A leucine sat midway along a short helix of the target, with more leucines and an isoleucine for neighbors and glutamates breaking up the greasy stretch. It belonged to an AraC-type arabinose-binding/dimerisation domain-containing protein from an unclassified Rhizobium, and the binder facing it was an antibody Fv.

The target: MQSGYVFLSPERQALMAKYEAAERIAVGYAMDYPDGFVSGMHSHPRAQLVYGITGVMRIETEDALFVLPPTKALLLPAGEQHSIAMEGKVAMRELFMDQDIAQAAANEARVMAVSPLLRELIVAICDEPVD

The starting antibody: VH: QVQLKESGPDLVQPSQTLSLTCTVSGFSQINSVDHWVRQPPGKGLEWVGTLIGNTLAFYNSALKSRLSISRDTSKNQVFLKLSSLETEDTAMYYCTRIDFPFIIFLSTLYWGQGTSVTVSS VL: DIQMTQTTSSLSASLGDRVTFSCRASQDLGYFLNWYQQKPDGTVKLLIFYATKLQSGVPSRFSGSGSGTDYSLTIANLEQEDFATYFCQQYYTVSLTFGSGTKLEIK

This is the structural model for those sequences.
């Protein structure tokens, strides 16, 4: 399976590979995308929680389409194929975590509510150094 | 197993500063959320404050002007300081921690056993 | 702040009974609600998180239900160890708030 970030520059692809390979149980990554940005279909070796502080994300998996306003996030199991289209500017905040942890939460793609407390936690984790 | 233990003085005087330490033992996550919660005698539980990561603190508005929560990650300790003590600050004080893998659900998984603090002249 | 209301302060029940505890929030919590057990010595144990999820190590006779502003904890087949005080707690906001608790007493 190819890296899930072929739509990024080579330098950013290498950075994302470092995040995905980090030995920590979970790591956070922040990236801002312009209105109309579209990723290609891709996947990651680790489970991920996809969240945008602003904007709306349309996320397509093999089986479903999810529309995520800033009050919702999507939990994706490791290896789940997906693409993301941005409606408006999206301040994306992602968590990457071991599948064992994600499996305790869900075994398939699922939408989760993001409370004000969870939002602060996601942002705080994304602001910490990877190492 | 992760365990939390509160420590500090059990009797303090009004106007003094309460200093409590929560010591975390066992396997510890570096991405943590810690709460302090108290329970006055015969009353319900009251949130005191929260520390997310190393520096992001939130405090109960009624206590904010007297309250400081911090941590020492090298010793796996979380601290509570409450200044200008009043008799109404008499309570059982608990520390709590959200462990990562439950960070997505933000559930308070671990509770300390509590430490009793009496504020009396 | 979000107010959490447990209107029943105590319940009496016998071993083997089924009991249900109620908790009402002043606003929609989106399932961000926990249930705790507090023993007389003050120790607190998480039973249910995210309104319906059973914490590891907690017997399956405990269950949580509800959504929005109304939540319930149910204990089936009461055992001696279950006689304690039960609290709900919202964690939708950082300003955590707790219900006043319902004490379960042996009849």
């Amino acid at each position: 399976m190819q890296s899930g970030y072929v739509f990024l520059s080579p330098e950013r692809q290498a950075l994302m590979a470092k995040y995905e390979a980090a030995e920590r149980i979970a790591v956070g990554y922040a990236m801002d995308y312009p209105d109309g940005f579209v990723s290609g279909m891709h996947s990651h070796p680790r489970a991920q929680l996809v969240y945008g502080i602003t904007g709306v994300m349309r996320i397509e998996t093999e089986d479903a389409l999810f529309v995520l306003p800033p009050t919702k996030a999507l939990l994706l199991p490791a290896g789940e194929q997906h693409s993301i289209a941005m409606e408006g500017k999206v301040a994306m905040r992602e968590l990457f975590m071991d599948q064992d942890i994600a499996q305790a939460a869900a075994n398939e793609a699922r939408v989760m509510a993001v409370s004000p407390l969870l939002r602060e936690l996601i942002v705080a984790i994304c602001d910490e150094p990877v190492d | 197993q992760v365990q939390l233990k509160e420590s500090g003085p059990d009797l303090v005087q009004p106007s003094q500063t309460l200093s409590l330490t929560c010591t975390v033992s066992g396997f510890s996550q570096i991405n943590s959320v810690d709460h302090w919660v108290r329970q006055p005698p015969g009353k319900g539980l009251e949130w005191v404050g929260t520390l997310i990561g190393n520096t992001l603190a939130f405090y109960n508005s009624a206590l904010k002007s007297r309250l400081s929560i911090s941590r020492d990650t090298s010793k796996n300790q979380v601290f509570l300081k409450l200044s200008s003590l009043e008799t109404e600050d008499t309570a059982m004080y608990y520390c709590t921690r959200i462990d990562f893998p439950f960070i997505i659900f933000l559930s308070t998984l671990y509770w300390g056993q509590g430490t009793s603090v009496t504020v009396s002249s | 702040d979000i107010q959490m209301t447990q209107t029943t302060s105590s319940l009496s029940a016998s071993l083997g009974d089924r009991v249900t505890f109620s908790c009402r929030a002043s606003q929609d919590l989106g399932y961000f609600l926990n249930w705790y057990q507090q023993k007389p010595d003050g120790t607190v144990k998480l039973l249910i998180f995210y309104a319906t999820k059973l914490q590891s190590g907690v017997p399956s006779r405990f269950s949580g239900s509800g959504s929005g502003t109304d939540y319930s904890l149910t204990i089936a087949n009461l055992e001696q160890e279950d006689f304690a005080t039960y609290f709900c707690q919202q964690y939708y906001t950082v300003s955590l708030t707790f219900g006043s608790g319902t004490k379960l007493e042996i009849k």

Every structure and outcome here came from computed models of the complex, and nothing was measured. H: and L: mark the antibody's heavy and light chains, and target residues have no prefix. Numbering runs sequentially along each chain, not by an antibody scheme.

That leucine was L121, and at the start H:V33 and H:I52 rested against it. The third light-chain loop, CDR-L3, covered S115, P116 and L117 at the head of the helix, while CDR-H3 reached across to I101 and M112. Each step was compared with the reference, meaning the best design so far.

The first step made two swaps in CDR-H3, F to I at position H:100 and I to Y at position H:103. With these, the antibody may well have bound just as before, according to the prediction. H:I100 kept the old ring's contact with I125 but exchanged A26 for L121. H:Y103 reached L117 and L121, where the isoleucine had no regular partner, and H:F102 picked up I25. The new contacts brought no clear advantage, so the reference stayed.

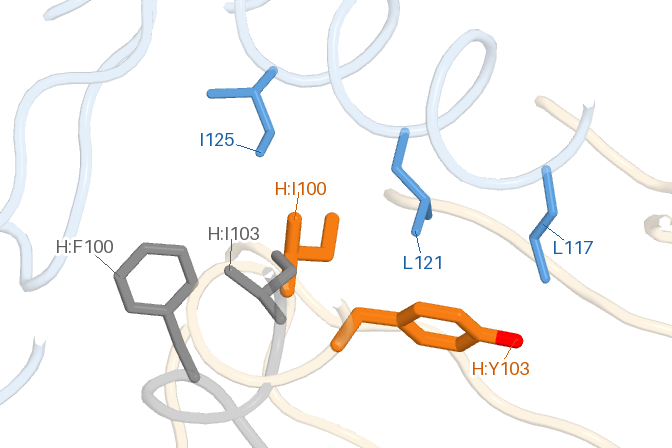
F to I at H:100 and I to Y at H:103 beside L117, L121 and I125, with the old binder laid onto the new pose, old side chains gray, new ones orange and target residues blue. In every panel, a dashed line is a polar contact in that particular model; the text follows the consensus of the predictions, so the two can differ.

After Q to Y at position H:29 and Y to F at position L:50, the antibody was predicted to hold on about as tightly as the reference. In CDR-H1, the tyrosine leaned on I25 as the glutamine had. In CDR-L2, neither ring at L:50 made lasting contact. Neither swap was kept.

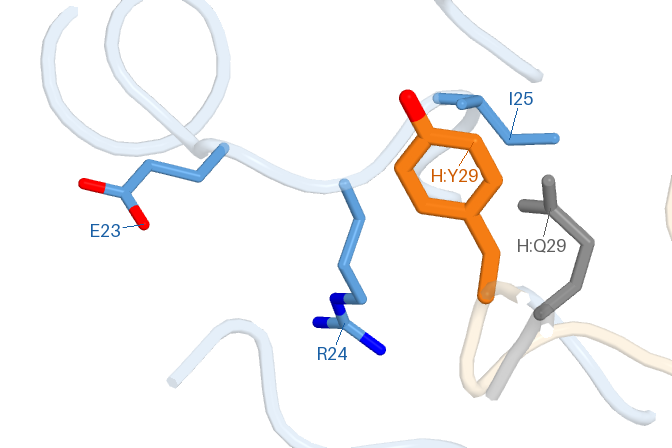
Q to Y at H:29, near E23, R24 and I25.

Pairing N to K at position H:54 with T to S at position L:93 was likely a wash. The lysine, in CDR-H2, brought a positive charge toward E128 but only grazed it, with no salt bridge evident. The serine brushed L117 as lightly as the threonine had, and the reference stood.

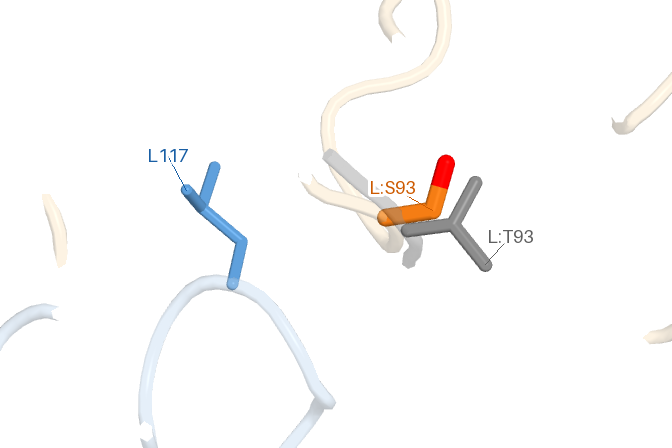
T to S at L:93, next to L117.

Next came V to W at position H:33 and Y to Q at position L:91. The predicted interaction suffered badly, and both were dropped. The valine had lain against L121 and the tyrosine against L117, but the variant could not be placed reliably on the target. Tryptophan may have been too bulky beside the helix, or glutamine too polar to cover a leucine. The step could not separate the two.

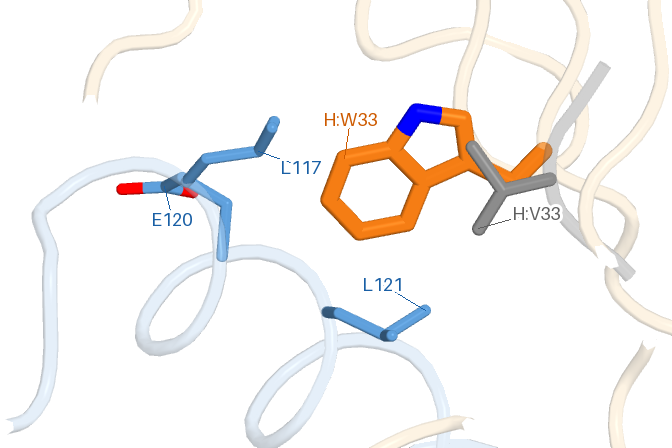
V to W at H:33, with L117, E120 and L121.

Modelling Q to V at position H:29 with T to W at position L:93 placed the variant level with the reference. The shorter valine lost I25, while the tryptophan settled against P116. A loss and a gain may have cancelled, or neither contact mattered much. The starting design remained the reference.

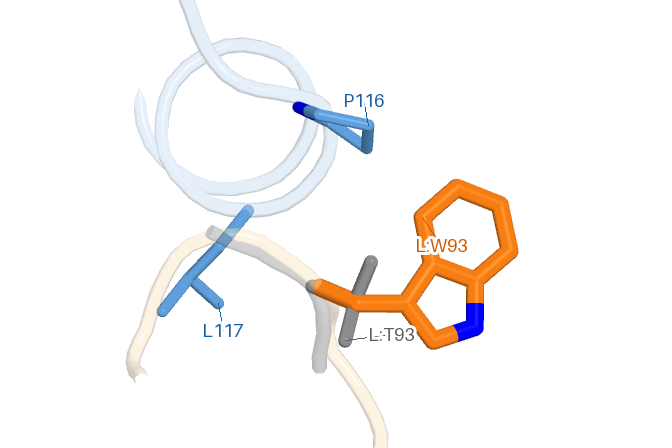
T to W at L:93, beside P116 and L117.

With N to E at position H:31 and Y to N at position L:91, the complex was expected to hold together less tightly than the reference, and the pair was discarded. H:N31 had hydrogen-bonded to R24 and E128 and touched I125, while L:Y91 had covered L117. No trustworthy arrangement emerged for the variant, so any explanation is a guess. Glutamate could have been repelled by E128, and once again a polar amide had replaced the ring at L:91.

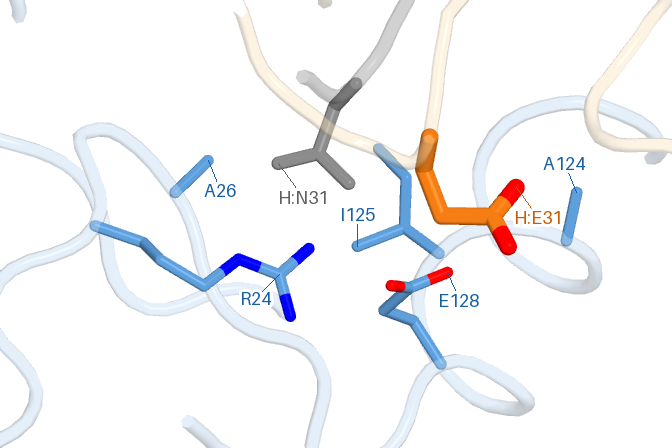
N to E at H:31, among R24, A26, A124, I125 and E128.

With F to T at position H:58 and T to D at position L:93, the antibody may well have bound more avidly, the models suggested. The threonine gave up the ring's contact with E120, which its CDR-H2 neighbor H:L56 took over. The aspartate only skimmed P116 and L117. These contacts did not explain the gain, but both swaps went into the new reference.

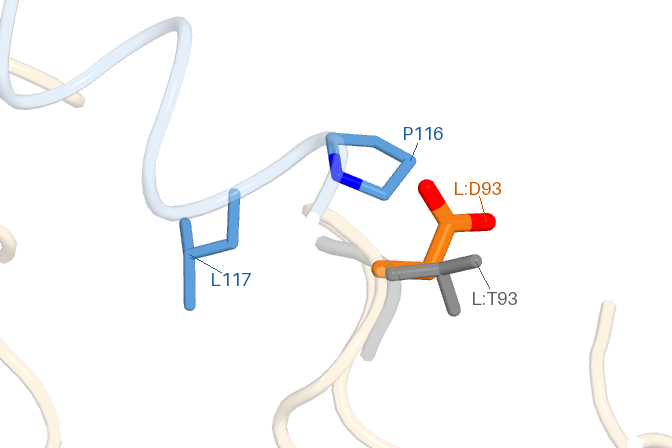
T to D at L:93, alongside P116 and L117.

After I to N at position H:52 and D to I at position L:93, the antibody was predicted to hold on far more loosely than the reference. H:I52 had been lying against E120 and L121, and the variant had no dependable pose to compare. Since L:93 had accepted side chains as different as serine, tryptophan and aspartate, lost hydrophobic cover over L121 seemed the likelier cause, though removing the aspartate may have contributed. Both swaps were left behind.

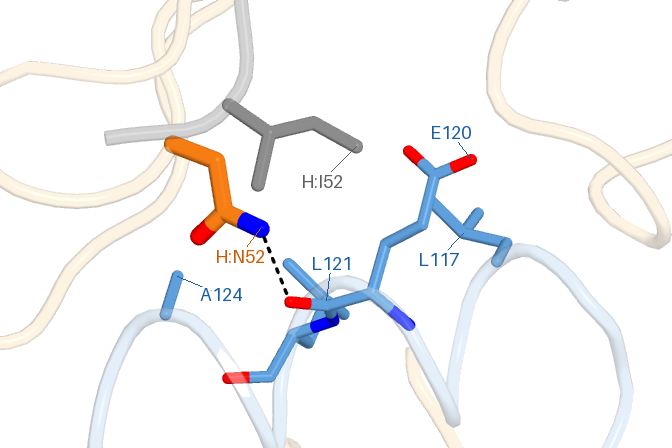
I to N at H:52, facing L117, E120, L121 and A124.

Combining F to Y at position H:105 with Y to T at position L:92 was likely a setback. H:Y105 stayed against A105 and made hydrogen bonds to its backbone and to R110, but it lost M112. L:Y92 had pressed on S115 and P116, with backbone hydrogen bonds to S115 and L117, whereas the threonine hardly reached those residues. The new polar contacts apparently could not repay these losses, and the reference was unchanged.

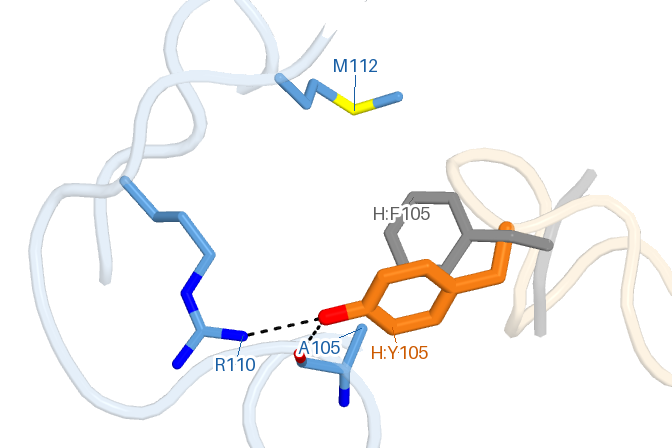
F to Y at H:105, with A105, R110 and M112.

The following step brought F to L at position H:102 and F to Y at position L:32. The predicted interaction benefited, and this variant became the reference. The leucine found M97 and I101, nonpolar partners that the phenylalanine had not held. In CDR-L1, the tyrosine stayed on S115, rested on A113 and hydrogen-bonded to the A113 backbone, a bond that a phenylalanine side chain cannot supply. Nearby, H:F100 moved from I125 to I25 and I101, and H:P101 gained L121. Either swap, or both, could have been responsible.

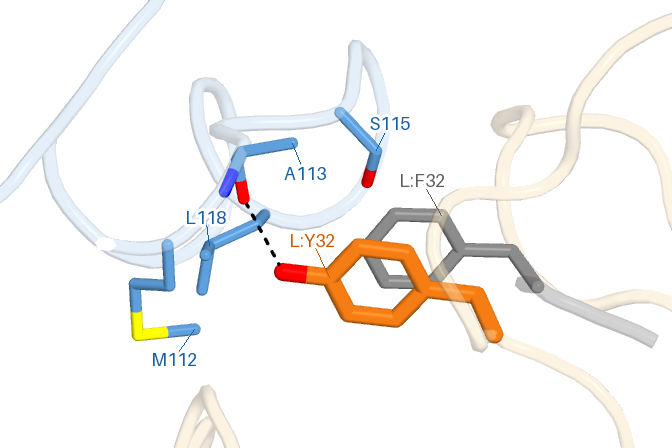
F to Y at L:32, near M112, A113, S115 and L118.

Modelling N to P at position H:31 with I to L at position H:103 put the variant on a par with the reference. Proline gave up the asparagine's hydrogen bonds to E128 and the A124 backbone, and sat against I125 and E128 instead. H:L103 kept L118 and added L121, while H:F100 lost I101 and L:Y91 lost L117. The swaps were not kept, but they suggested that the hydrogen bonds at H:31 were replaceable.

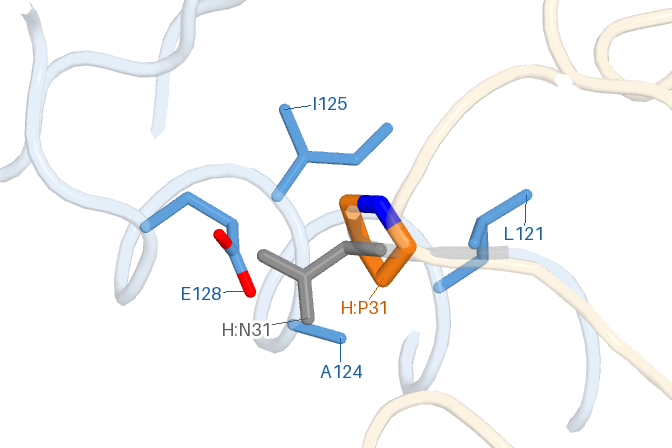
N to P at H:31, beside L121, A124, I125 and E128.

With N to F at position H:31 and T back to F at position H:58, the complex was computed to be tighter than the reference, and both swaps were carried forward. In place of the asparagine's hydrogen bonds, H:F31 laid its ring along L121, A124, I125 and E128, plausibly a good match for that largely nonpolar helix face. H:F58 recovered E120. The pose also shifted: H:I103 gained L121, H:I104 met M97 and L:Y50 met M112, while H:V33 and H:P101 left L121 and H:F100 left I101. The credit could not be assigned to either swap alone.

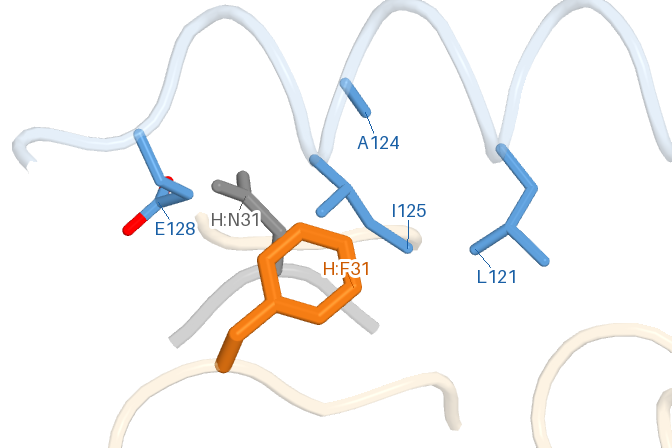
N to F at H:31, with L121, A124, I125 and E128.

With I to F at position H:52 and Y to F at position L:91, the antibody may well have bound less avidly, going by the models. Both old side chains had only glancing contacts by this point. H:F52 pressed against L117, E120 and L121, and L:F91 against L117, so the contacts alone did not account for the decline. Crowding at H:52 or the missing hydroxyl at L:91 may have been to blame. The reference stayed.

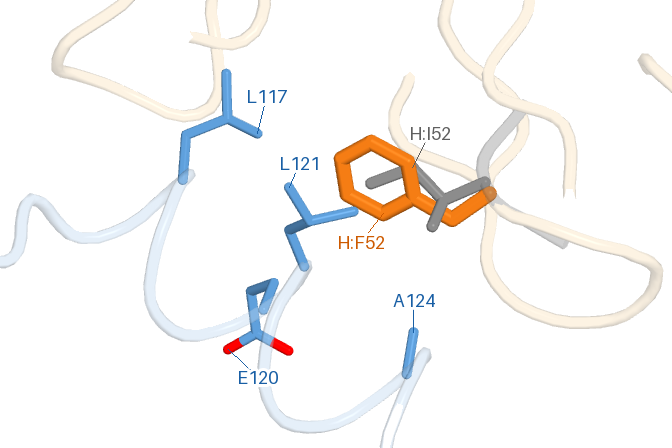
I to F at H:52, opposite L117, E120, L121 and A124.

After F to L at position H:100 and Y to Q at position L:92, the antibody was expected to hold on about as tightly as the reference, so neither swap was adopted. The leucine settled on I25, which the ring had only brushed, and H:I104 gained L49. The glutamine lost P116 but preserved the backbone hydrogen bonds with S115 and L117. Set beside the earlier threonine, this hinted that those bonds mattered more than the ring.

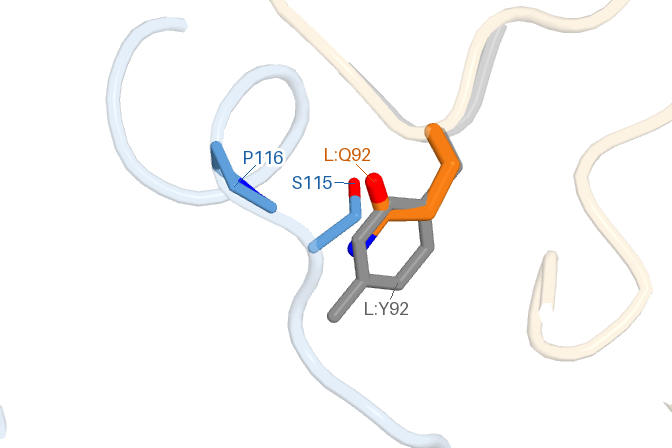
Y to Q at L:92, next to S115 and P116.

The best design overall was the one that introduced H:F31. It also carried H:L102, L:Y32 and L:D93, with H:58 back at its original phenylalanine. It was predicted to bind far better than the start, although its modelled interface was only moderately confident.

Its sequence: VH: QVQLKESGPDLVQPSQTLSLTCTVSGFSQIFSVDHWVRQPPGKGLEWVGTLIGNTLAFYNSALKSRLSISRDTSKNQVFLKLSSLETEDTAMYYCTRIDFPLIIFLSTLYWGQGTSVTVSS VL: DIQMTQTTSSLSASLGDRVTFSCRASQDLGYYLNWYQQKPDGTVKLLIFYATKLQSGVPSRFSGSGSGTDYSLTIANLEQEDFATYFCQQYYDVSLTFGSGTKLEIK

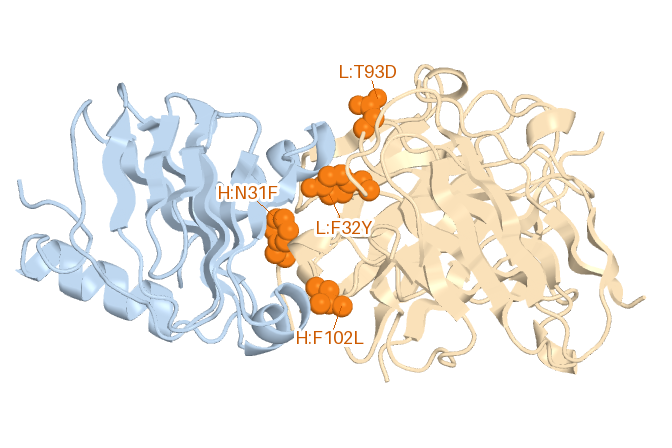
The whole final complex, with the target pale blue, the antibody pale orange and the side chains that differ from the start as orange spheres.

What the predictions favored was broad hydrophobic cover with hydrogen bonds at the head of the helix. Along the helix, that meant aromatic rings at H:31 and H:58, with H:I103 and H:L106 over L121 and L:V94 over P116 and L117. On the neighboring patch, nonpolar H:I104 met L75, M97 and I101, while H:F105 and L:Y50 covered M112. The polar anchors were a tyrosine at L:32, bonding to the A113 backbone, and a residue at L:92, tyrosine or glutamine, that kept the backbone bonds to S115 and L117. H:L102 and L:D93 arrived in favorable pairs but were not among the final interface's steady contacts.

The models tolerated variety at H:29 and L:93, and other largely hydrophobic side chains at H:100 and H:103. They disfavored designs carrying tryptophan at H:33, glutamate at H:31, asparagine or phenylalanine at H:52, any tested replacement for L:Y91, or threonine at L:92 together with tyrosine at H:105. Each of those warnings came from a paired swap, so none convicts a residue on its own.